A binder for the DUF7336 domain-containing protein from Prevotellaceae has to cover a chemically mixed surface, where acidic side chains lie among small polar groups and exposed nonpolar ones. Covering the nonpolar parts is generally favorable, but burying a charge without a partner is costly. The candidate here is a 94-residue minibinder. Its structures and binding effects, however plausible, are all computed, and none is measured.

Target sequence: MKKQKVFVLVQHGNDNQDYSSVDVAGVFHAKTAAKERIEEKKAEILGFYKEEYPDCYEVTEDEEEASWCCSCKSSPMFDELVLTEKEVE

Starting binder sequence: MNVKELEEALREILKELKKIGLKKGVLQQFKTKKVKVFAFYDNGYLELFIREKEGIGLYYLLINENGDVIKAKTDEGTELPVKSKVPKEILKAQ

A model of the two together, with the target as the first chain:
Amino acid sequence: MKKQKVFVLVQHGNDNQDYSSVDVAGVFHAKTAAKERIEEKKAEILGFYKEEYPDCYEVTEDEEEASWCCSCKSSPMFDELVLTEKEVE
Amino acid sequence: MNVKELEEALREILKELKKIGLKKGVLQQFKTKKVKVFAFYDNGYLELFIREKEGIGLYYLLINENGDVIKAKTDEGTELPVKSKVPKEILKAQ
Repeated sequence: MKKQKVFVLVQHGNDNQDYSSVDVAGVFHAKTAAKERIEEKKAEILGFYKEEYPDCYEVTEDEEEASWCCSCKSSPMFDELVLTEKEVE
Repeated sequence: MNVKELEEALREILKELKKIGLKKGVLQQFKTKKVKVFAFYDNGYLELFIREKEGIGLYYLLINENGDVIKAKTDEGTELPVKSKVPKEILKAQ
């Protein structure tokens, strides 16, 4: 059986009020489309942290895990973007 | 993850915390073989936000100063009966 692959963009976050959440921010056939959505989401998330947590936000990246995270170092606040490949049958 | 797999993951998380050292009032990020973790220790409570690397499973654990897991749930709010106890020496952060 021939399998096809898609790229799934997942946002994992915690808003300092409750527990973490996950949201599928997009599913893509092309990596270039995924990269465009990732940049849009990065800008959105970073804008939020710059406005709400200007004194403590930081950005971290992990190329091996294909992840990007914005968080507040002094608080349990974070939003992580993870790009994964999934097989579709 | 089921409860058994989550307790195994917790043991690996605790090994990593012992190695890196728990810091009070600082959000720490690290990974083990199977999970990515955000850890925050303040006011006598350790919060662990756990994401599966190969899935979308999310877990929240709240540990008190005695090392008891007093909350363990999925992102959907399903409670998980985690029985493991966190050694107190790990909770001696500075």

The starting design lays its strands and loops across the site and serves as the first lead. Every replacement is made in the binder, and each mutant is compared with the current lead.

## Mutant 1: position 51

With histidine in place of Arg51, predicted affinity falls sharply. The arginine, on the binder's third strand, packs against target His12 and forms a salt bridge with target Glu80. Histidine still touches His12 but offers Glu80 only a hydrogen bond. Being shorter and mostly neutral, it is probably a poor partner for that carboxylate.

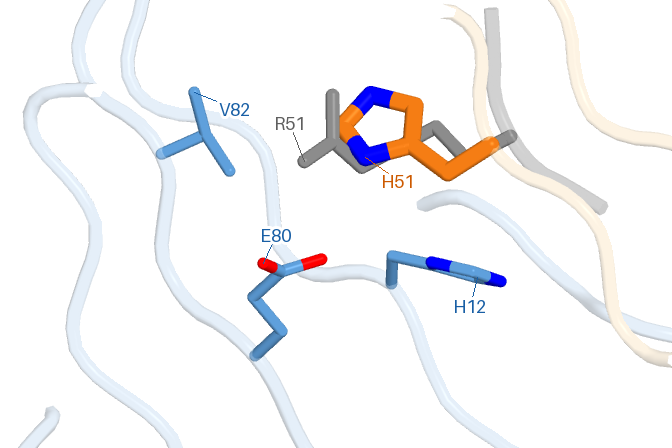
Histidine in place of Arg51 near target His12, Glu80 and Val82, with the old side chain gray, the new one orange and target residues blue. Each close-up shows one of several predicted models, with close polar atoms joined by dashes; the description keeps to bonds found in a majority of the models.

## Mutant 2: position 38

Isoleucine in place of Phe38 makes the binder less likely to bind, by the model. From the second strand, the phenyl ring spans target His12, Cys69, Phe78 and Glu80, whereas isoleucine reaches only Phe78. Nonpolar character alone seems insufficient without the ring's breadth.

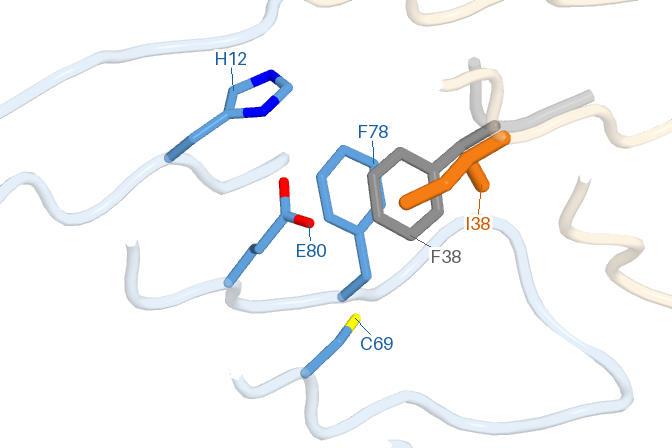
Isoleucine in place of Phe38, with target His12, Cys69, Phe78 and Glu80.

## Mutant 3: position 47

Aspartate in place of Glu47 leaves predicted affinity essentially unchanged. Either acid on this third-strand position only grazes target Pro76, so shortening the side chain has little to disturb. The starting design remains the lead.

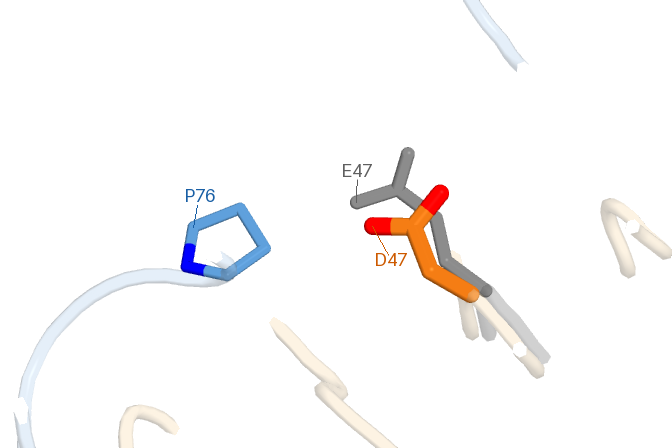
Aspartate in place of Glu47, beside target Pro76.

## Mutant 4: position 51

Serine in place of Arg51 is expected to hurt severely. The model cannot place this mutant on the target with confidence, so its contacts are unknown. Serine has neither the charge that pairs with target Glu80 nor the length that covers target His12, which may explain the loss.

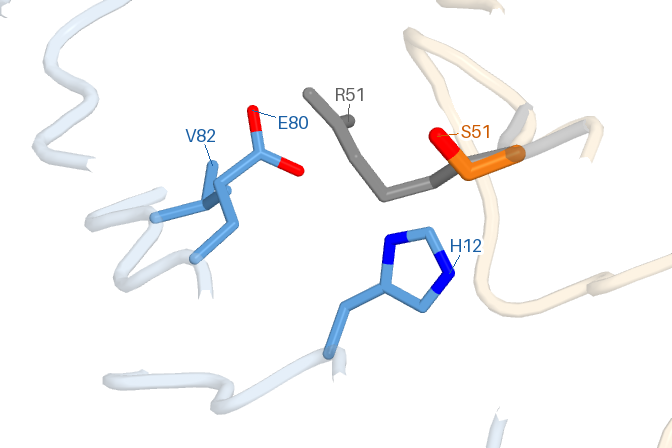
Serine in place of Arg51, laid onto the earlier design's pose, with target His12, Glu80 and Val82.

## Mutant 5: position 58

The modelled interface improves with alanine in place of Leu58. On the fourth strand, leucine rests against target His12, Ser21 and Val22; alanine rests against Ser20 and Val22. Elsewhere, binder Phe49 gains target Ser20, binder Arg51 gains target Val82, and binder Glu54 forms a backbone hydrogen bond with target Lys86. The smaller side chain may let the surrounding surfaces settle together. This mutant becomes the current lead.

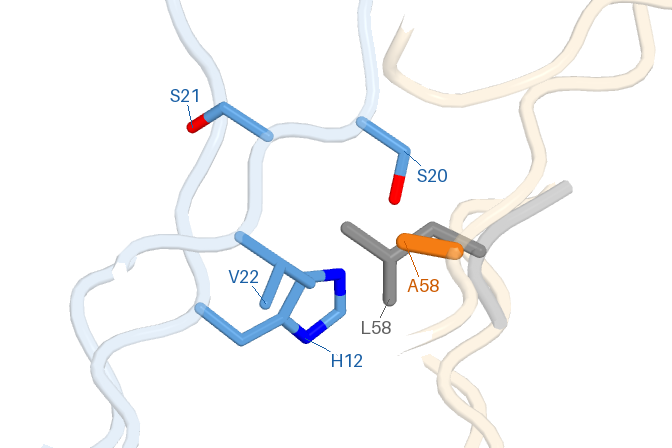
Alanine in place of Leu58, with target His12, Ser20, Ser21 and Val22.

## Mutant 6: positions 55 and 73

With glutamine in place of Gly55 and arginine in place of Lys73, predicted affinity rises. Loop position 55 only brushes target Lys86, before and after. On the fifth strand, arginine keeps lysine's hydrogen bond to the backbone of target Asp18 and adds packing on target Tyr19, a natural partner for its flat guanidinium group. Binder Ile56 also gains target Val10 and Val22, and binder Asp75 reaches Val22. The credit cannot be divided between the replacements, and both are carried forward.

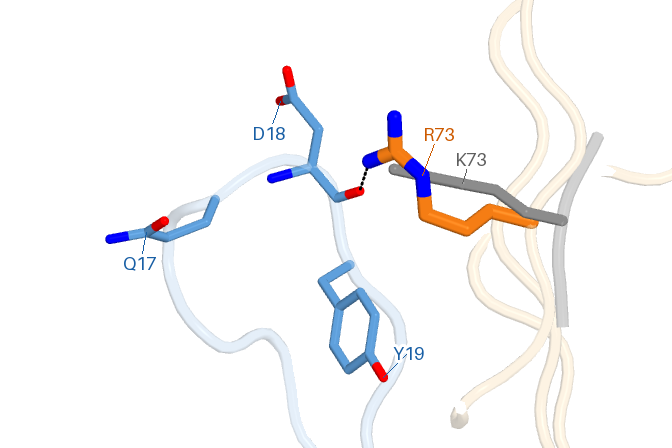
Arginine in place of binder Lys73, with target Gln17, Asp18 and Tyr19.

## Mutant 7: positions 51 and 71

Alanine in place of Arg51, together with arginine in place of Lys71, lowers predicted affinity drastically. No reliable bound arrangement emerges. In the current lead, these positions form salt bridges with target Glu80 and Asp18, respectively. Position 71 keeps its charge, so alanine is the likelier cause, in line with the serine result.

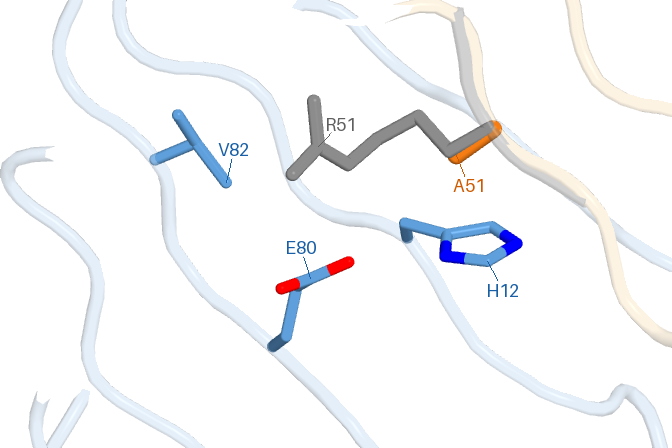
Alanine in place of Arg51, laid onto the earlier design's pose, with target His12, Glu80 and Val82.

## Mutant 8: position 27

The modelled interface deteriorates badly with tyrosine in place of Leu27. This loop leucine touches target Phe78, and its backbone hydrogen-bonds to the backbone of target Lys73. Tyrosine spreads over target Ser71, Pro76 and Phe78, but the backbone bond disappears. The ring may push the loop out of position, at a cost that extra packing does not repay.

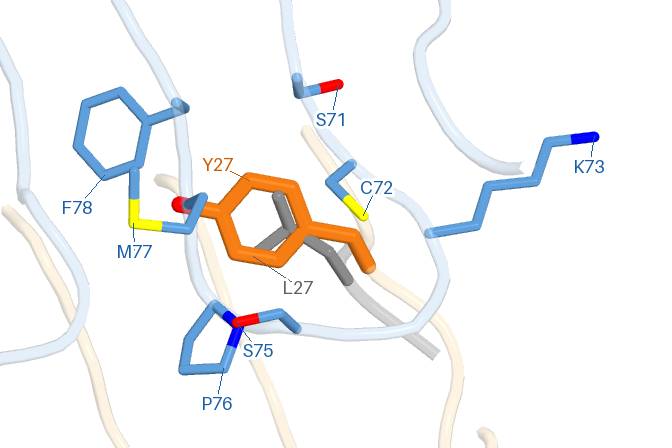
Tyrosine in place of Leu27, with target Ser71, Lys73, Pro76 and Phe78.

## Mutant 9: positions 38 and 73

Combining alanine in place of Phe38 with leucine in place of Arg73 makes the binder far less likely to bind, by the model. Alanine retains only target Phe78 from the ring's patch. Leucine cannot hydrogen-bond to the backbone of target Asp18 and scarcely reaches target Tyr19. Binder Gln29 and Lys53 also lose their polar links to target Thr60 and Glu65. Either replacement could contribute.

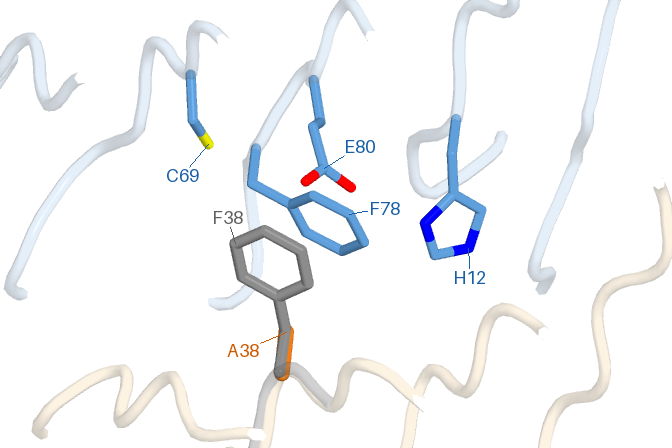
Alanine in place of Phe38, with target His12, Cys69, Phe78 and Glu80.

## Mutant 10: position 40

Predicted affinity is lower with asparagine in place of Phe40. The second-strand ring lies along the target loop of Ser74, Ser75 and Pro76, while asparagine touches only the proline. A small amide probably covers too little of this loop.

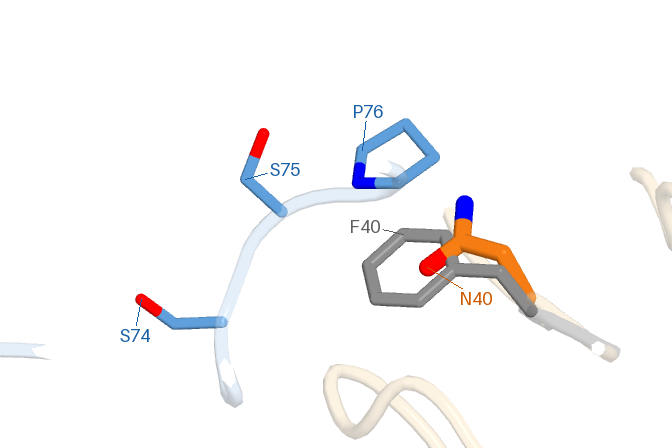
Asparagine in place of Phe40, with target Ser74, Ser75 and Pro76.

## Mutant 11: positions 40 and 75

Lysine in place of Phe40, paired with glutamine in place of Asp75, is expected to hurt. Lysine trades the ring's packing for a hydrogen bond to the backbone of target Ser74. At loop position 75, glutamine keeps a backbone hydrogen bond with target Tyr19, packs on target Ser21, and hydrogen-bonds to the backbone of target Val22, where aspartate only packed. Given the asparagine result, losing the ring plausibly outweighs these new bonds.

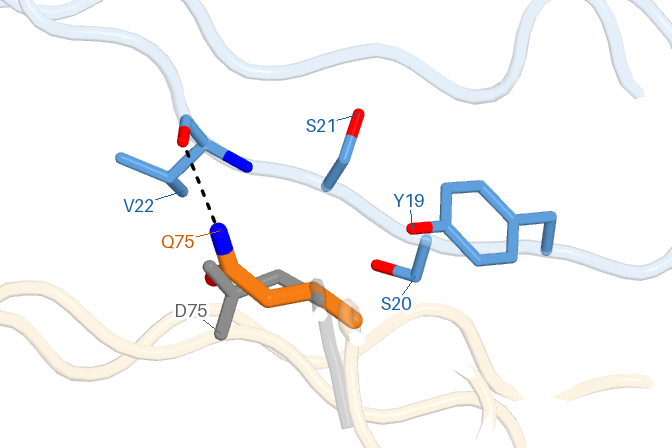
Glutamine in place of Asp75, with target Tyr19, Ser20, Ser21 and Val22.

## Mutant 12: position 93

Proline in place of Ala93 makes no appreciable difference to predicted affinity. Neither residue has a lasting contact with the target from this spot near the binder's C-terminus. The current lead keeps alanine.

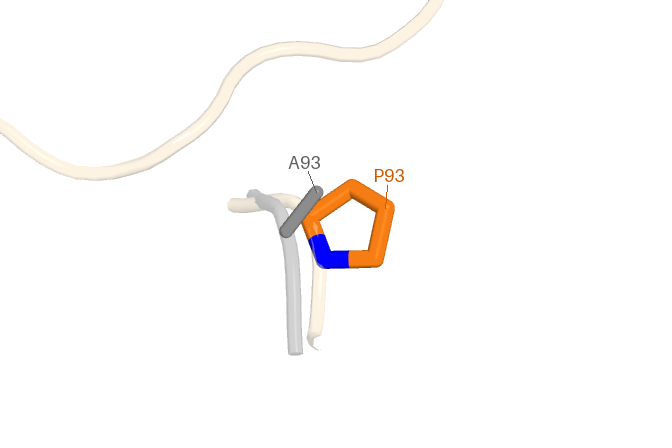
Proline in place of Ala93, with no target residue close enough to be drawn.

## Mutant 13: position 59

Arginine in place of Tyr59 makes the binder more likely to bind, by the model. The fourth-strand tyrosine has a backbone hydrogen bond with target Ser20, which arginine only skims, so local contacts do not explain the gain. Binder Phe49 and Ala58 lose some packing, while binder Arg51 adds packing on target Glu80 and binder Ile56 reaches target Val8 and Lys86. A small shift in seating, or added positive charge near an acidic target, could be responsible. This mutant is now the current lead.

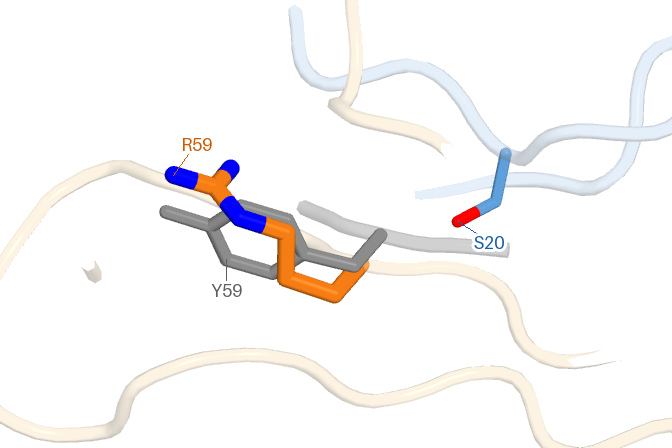
Arginine in place of Tyr59, beside target Ser20.

## Mutant 14: positions 49 and 54

With glutamate in place of Phe49 and leucine in place of Glu54, predicted affinity falls steeply. The third-strand ring packs on target Asn14, Pro76 and Phe78. Glutamate hydrogen-bonds to target Asn14 and Ser20 and still meets Phe78, but leaves Pro76. At loop position 54, the backbone hydrogen bond moves from target Lys86 to Thr84, and leucine touches target Glu65. Binder Lys31 loses its salt bridge to Glu65. Putting a charge against nonpolar surface is a plausible cost, though neither replacement is tested alone.

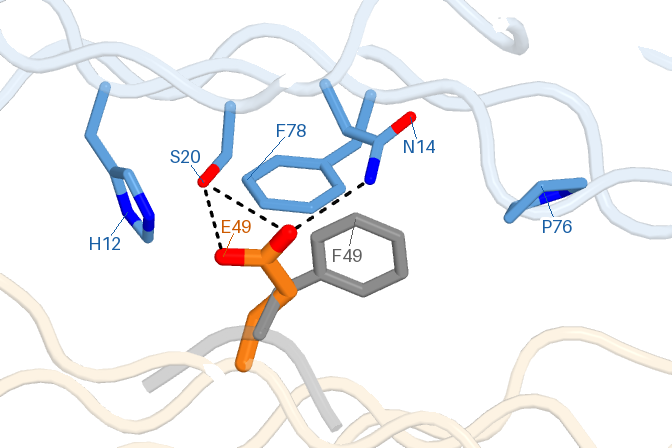
Glutamate in place of Phe49, with target Asn14, Ser20, Pro76 and Phe78.

## Mutant 15: positions 58 and 71

The modelled interface deteriorates with isoleucine in place of Ala58 and glutamate in place of Lys71. Isoleucine presses on target His12, Ser20, Ser21 and Val22, where alanine makes at most light contact, and binder Ile56 withdraws from target Val8 and Lys86. Glutamate gives up the fifth-strand salt bridge to target Asp18. Renewed bulk, as with the original leucine, and charge reversal may both matter.

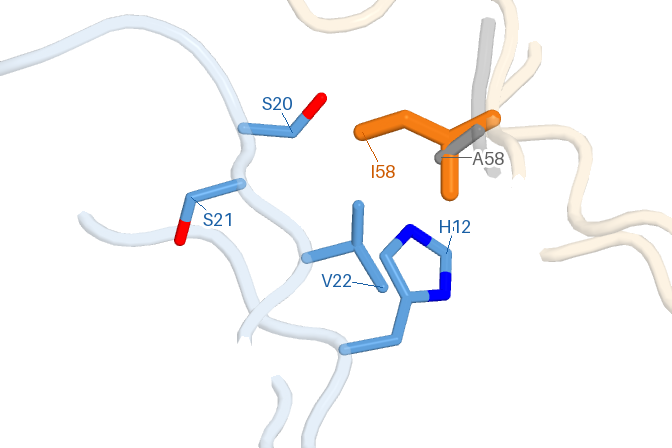
Isoleucine in place of Ala58, with target His12, Ser20, Ser21 and Val22.

## Mutant 16: positions 31 and 75

Serine in place of Lys31 and histidine in place of Asp75 together lower predicted affinity. From the first strand, lysine forms salt bridges with target Asp62, Glu64 and Glu65; serine manages only a hydrogen bond to Glu65. Histidine packs on target Val22 as aspartate does. The lost positive charge is therefore the more likely, though unproven, cause.

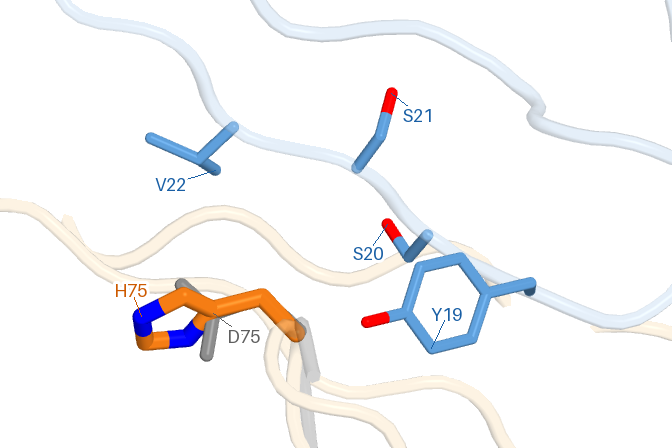
Histidine in place of Asp75, with target Tyr19, Ser20, Ser21 and Val22.

## Mutant 17: positions 27 and 51

Predicted affinity is far lower with phenylalanine in place of Leu27 and glutamate in place of Arg51. The binder docks differently: position 27 leaves target Lys73 for target Val6, Val8, Lys86 and Val88, and position 51 meets target His29. In the original pose, glutamate would face target Glu80, and that repulsion may drive the move. The new ring could also contribute, as tyrosine's result suggests.

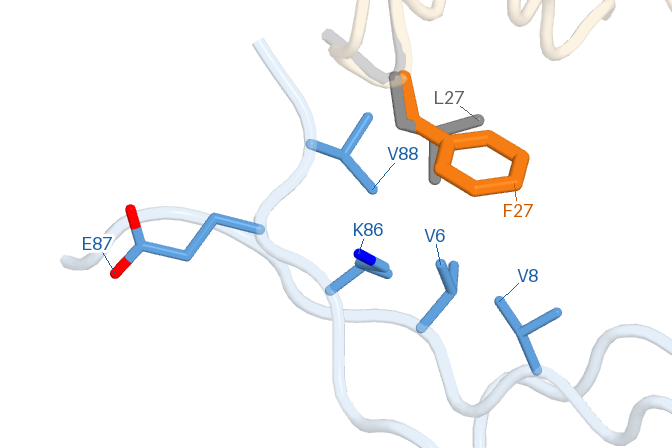
Phenylalanine in place of Leu27, with the old binder laid onto the new pose, near target Val6, Val8, Lys86 and Val88.

## Mutant 18: position 51

Leucine in place of Arg51 is expected to hurt greatly. The model finds no trustworthy placement for this mutant. Leucine could in principle pack on target His12 or Val82, but it cannot pair with target Glu80, a shortcoming shared by the other replacements here.

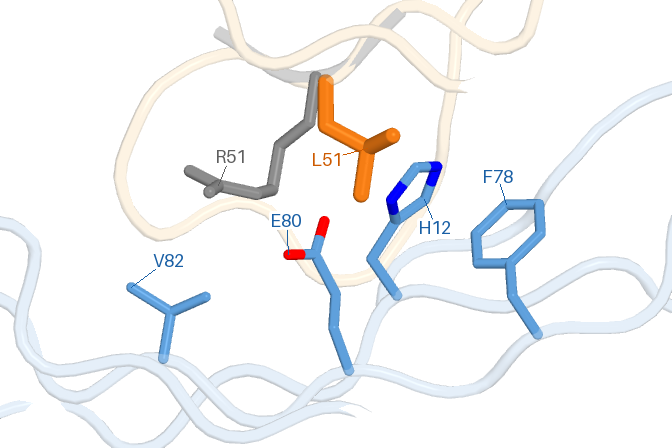
Leucine in place of Arg51, laid onto the earlier design's pose, with target His12, Phe78, Glu80 and Val82.

## Mutant 19: positions 27 and 75

With asparagine in place of Leu27 and glutamate in place of Asp75, predicted affinity holds roughly steady. Asparagine preserves the backbone bond with target Lys73 and adds hydrogen bonds to the backbones of target Cys72, Ser75 and Met77. Glutamate still touches target Val22. The new bonds may only repay the cost of stripping water from polar groups. Neither replacement is kept.

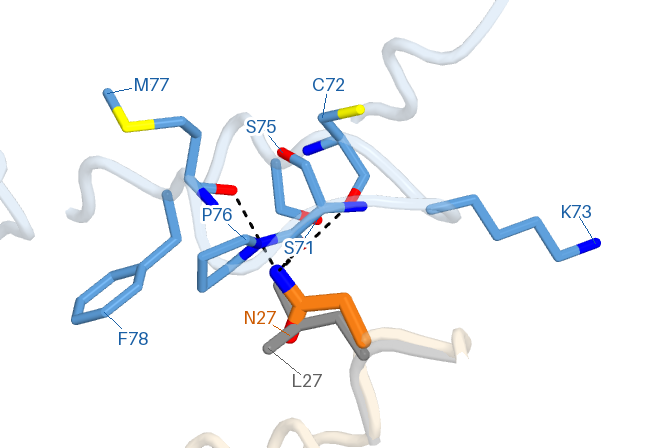
Asparagine in place of Leu27, with target Cys72, Lys73, Ser75 and Met77.

## What the target asks of a binder

The best design is mutant 13, which carries Gln55, Ala58, Arg59 and Arg73. Its predicted affinity is far higher than the starting design's, and the model is confident of its interface.

Final binder sequence: MNVKELEEALREILKELKKIGLKKGVLQQFKTKKVKVFAFYDNGYLELFIREKEQIGARYLLINENGDVIKARTDEGTELPVKSKVPKEILKAQ

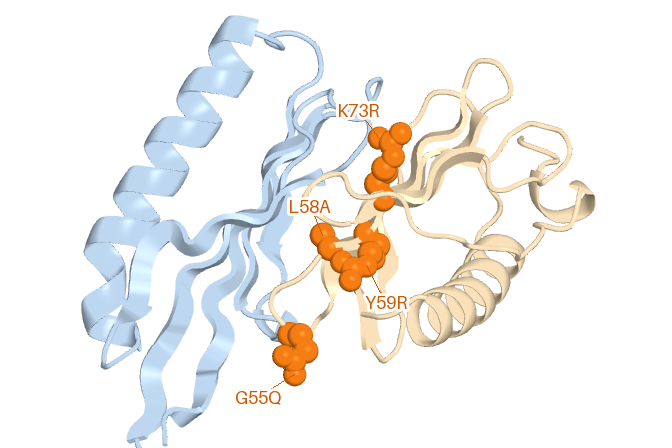
The final complex, with the target pale blue, the binder pale orange and side chains that differ from the start as orange spheres.

The predictions favor long, positive side chains opposite the target's acids. The clearest case is binder Arg51 at target Glu80, where every replacement tried brings a large predicted loss. Paired replacements give weaker support to binder Lys31 at target Asp62, Glu64 and Glu65, and to binder Lys71 and Arg73 at target Asp18 and Tyr19. Arginine is also favored at binder position 59, for less clear reasons.

Binder positions 38 and 40, and probably 49, do best with phenylalanine, covering the target surface around Pro76 and Phe78. Binder position 58 favors small alanine, while position 27 appears to need a side chain that leaves its backbone bond to target Lys73 intact. Binder positions 47 and 93 tolerate the replacements tried.

The predictions argue against removing or reversing the positive charges, trading the phenyl rings for smaller or polar groups, and adding bulk at binder position 58 or a ring at 27.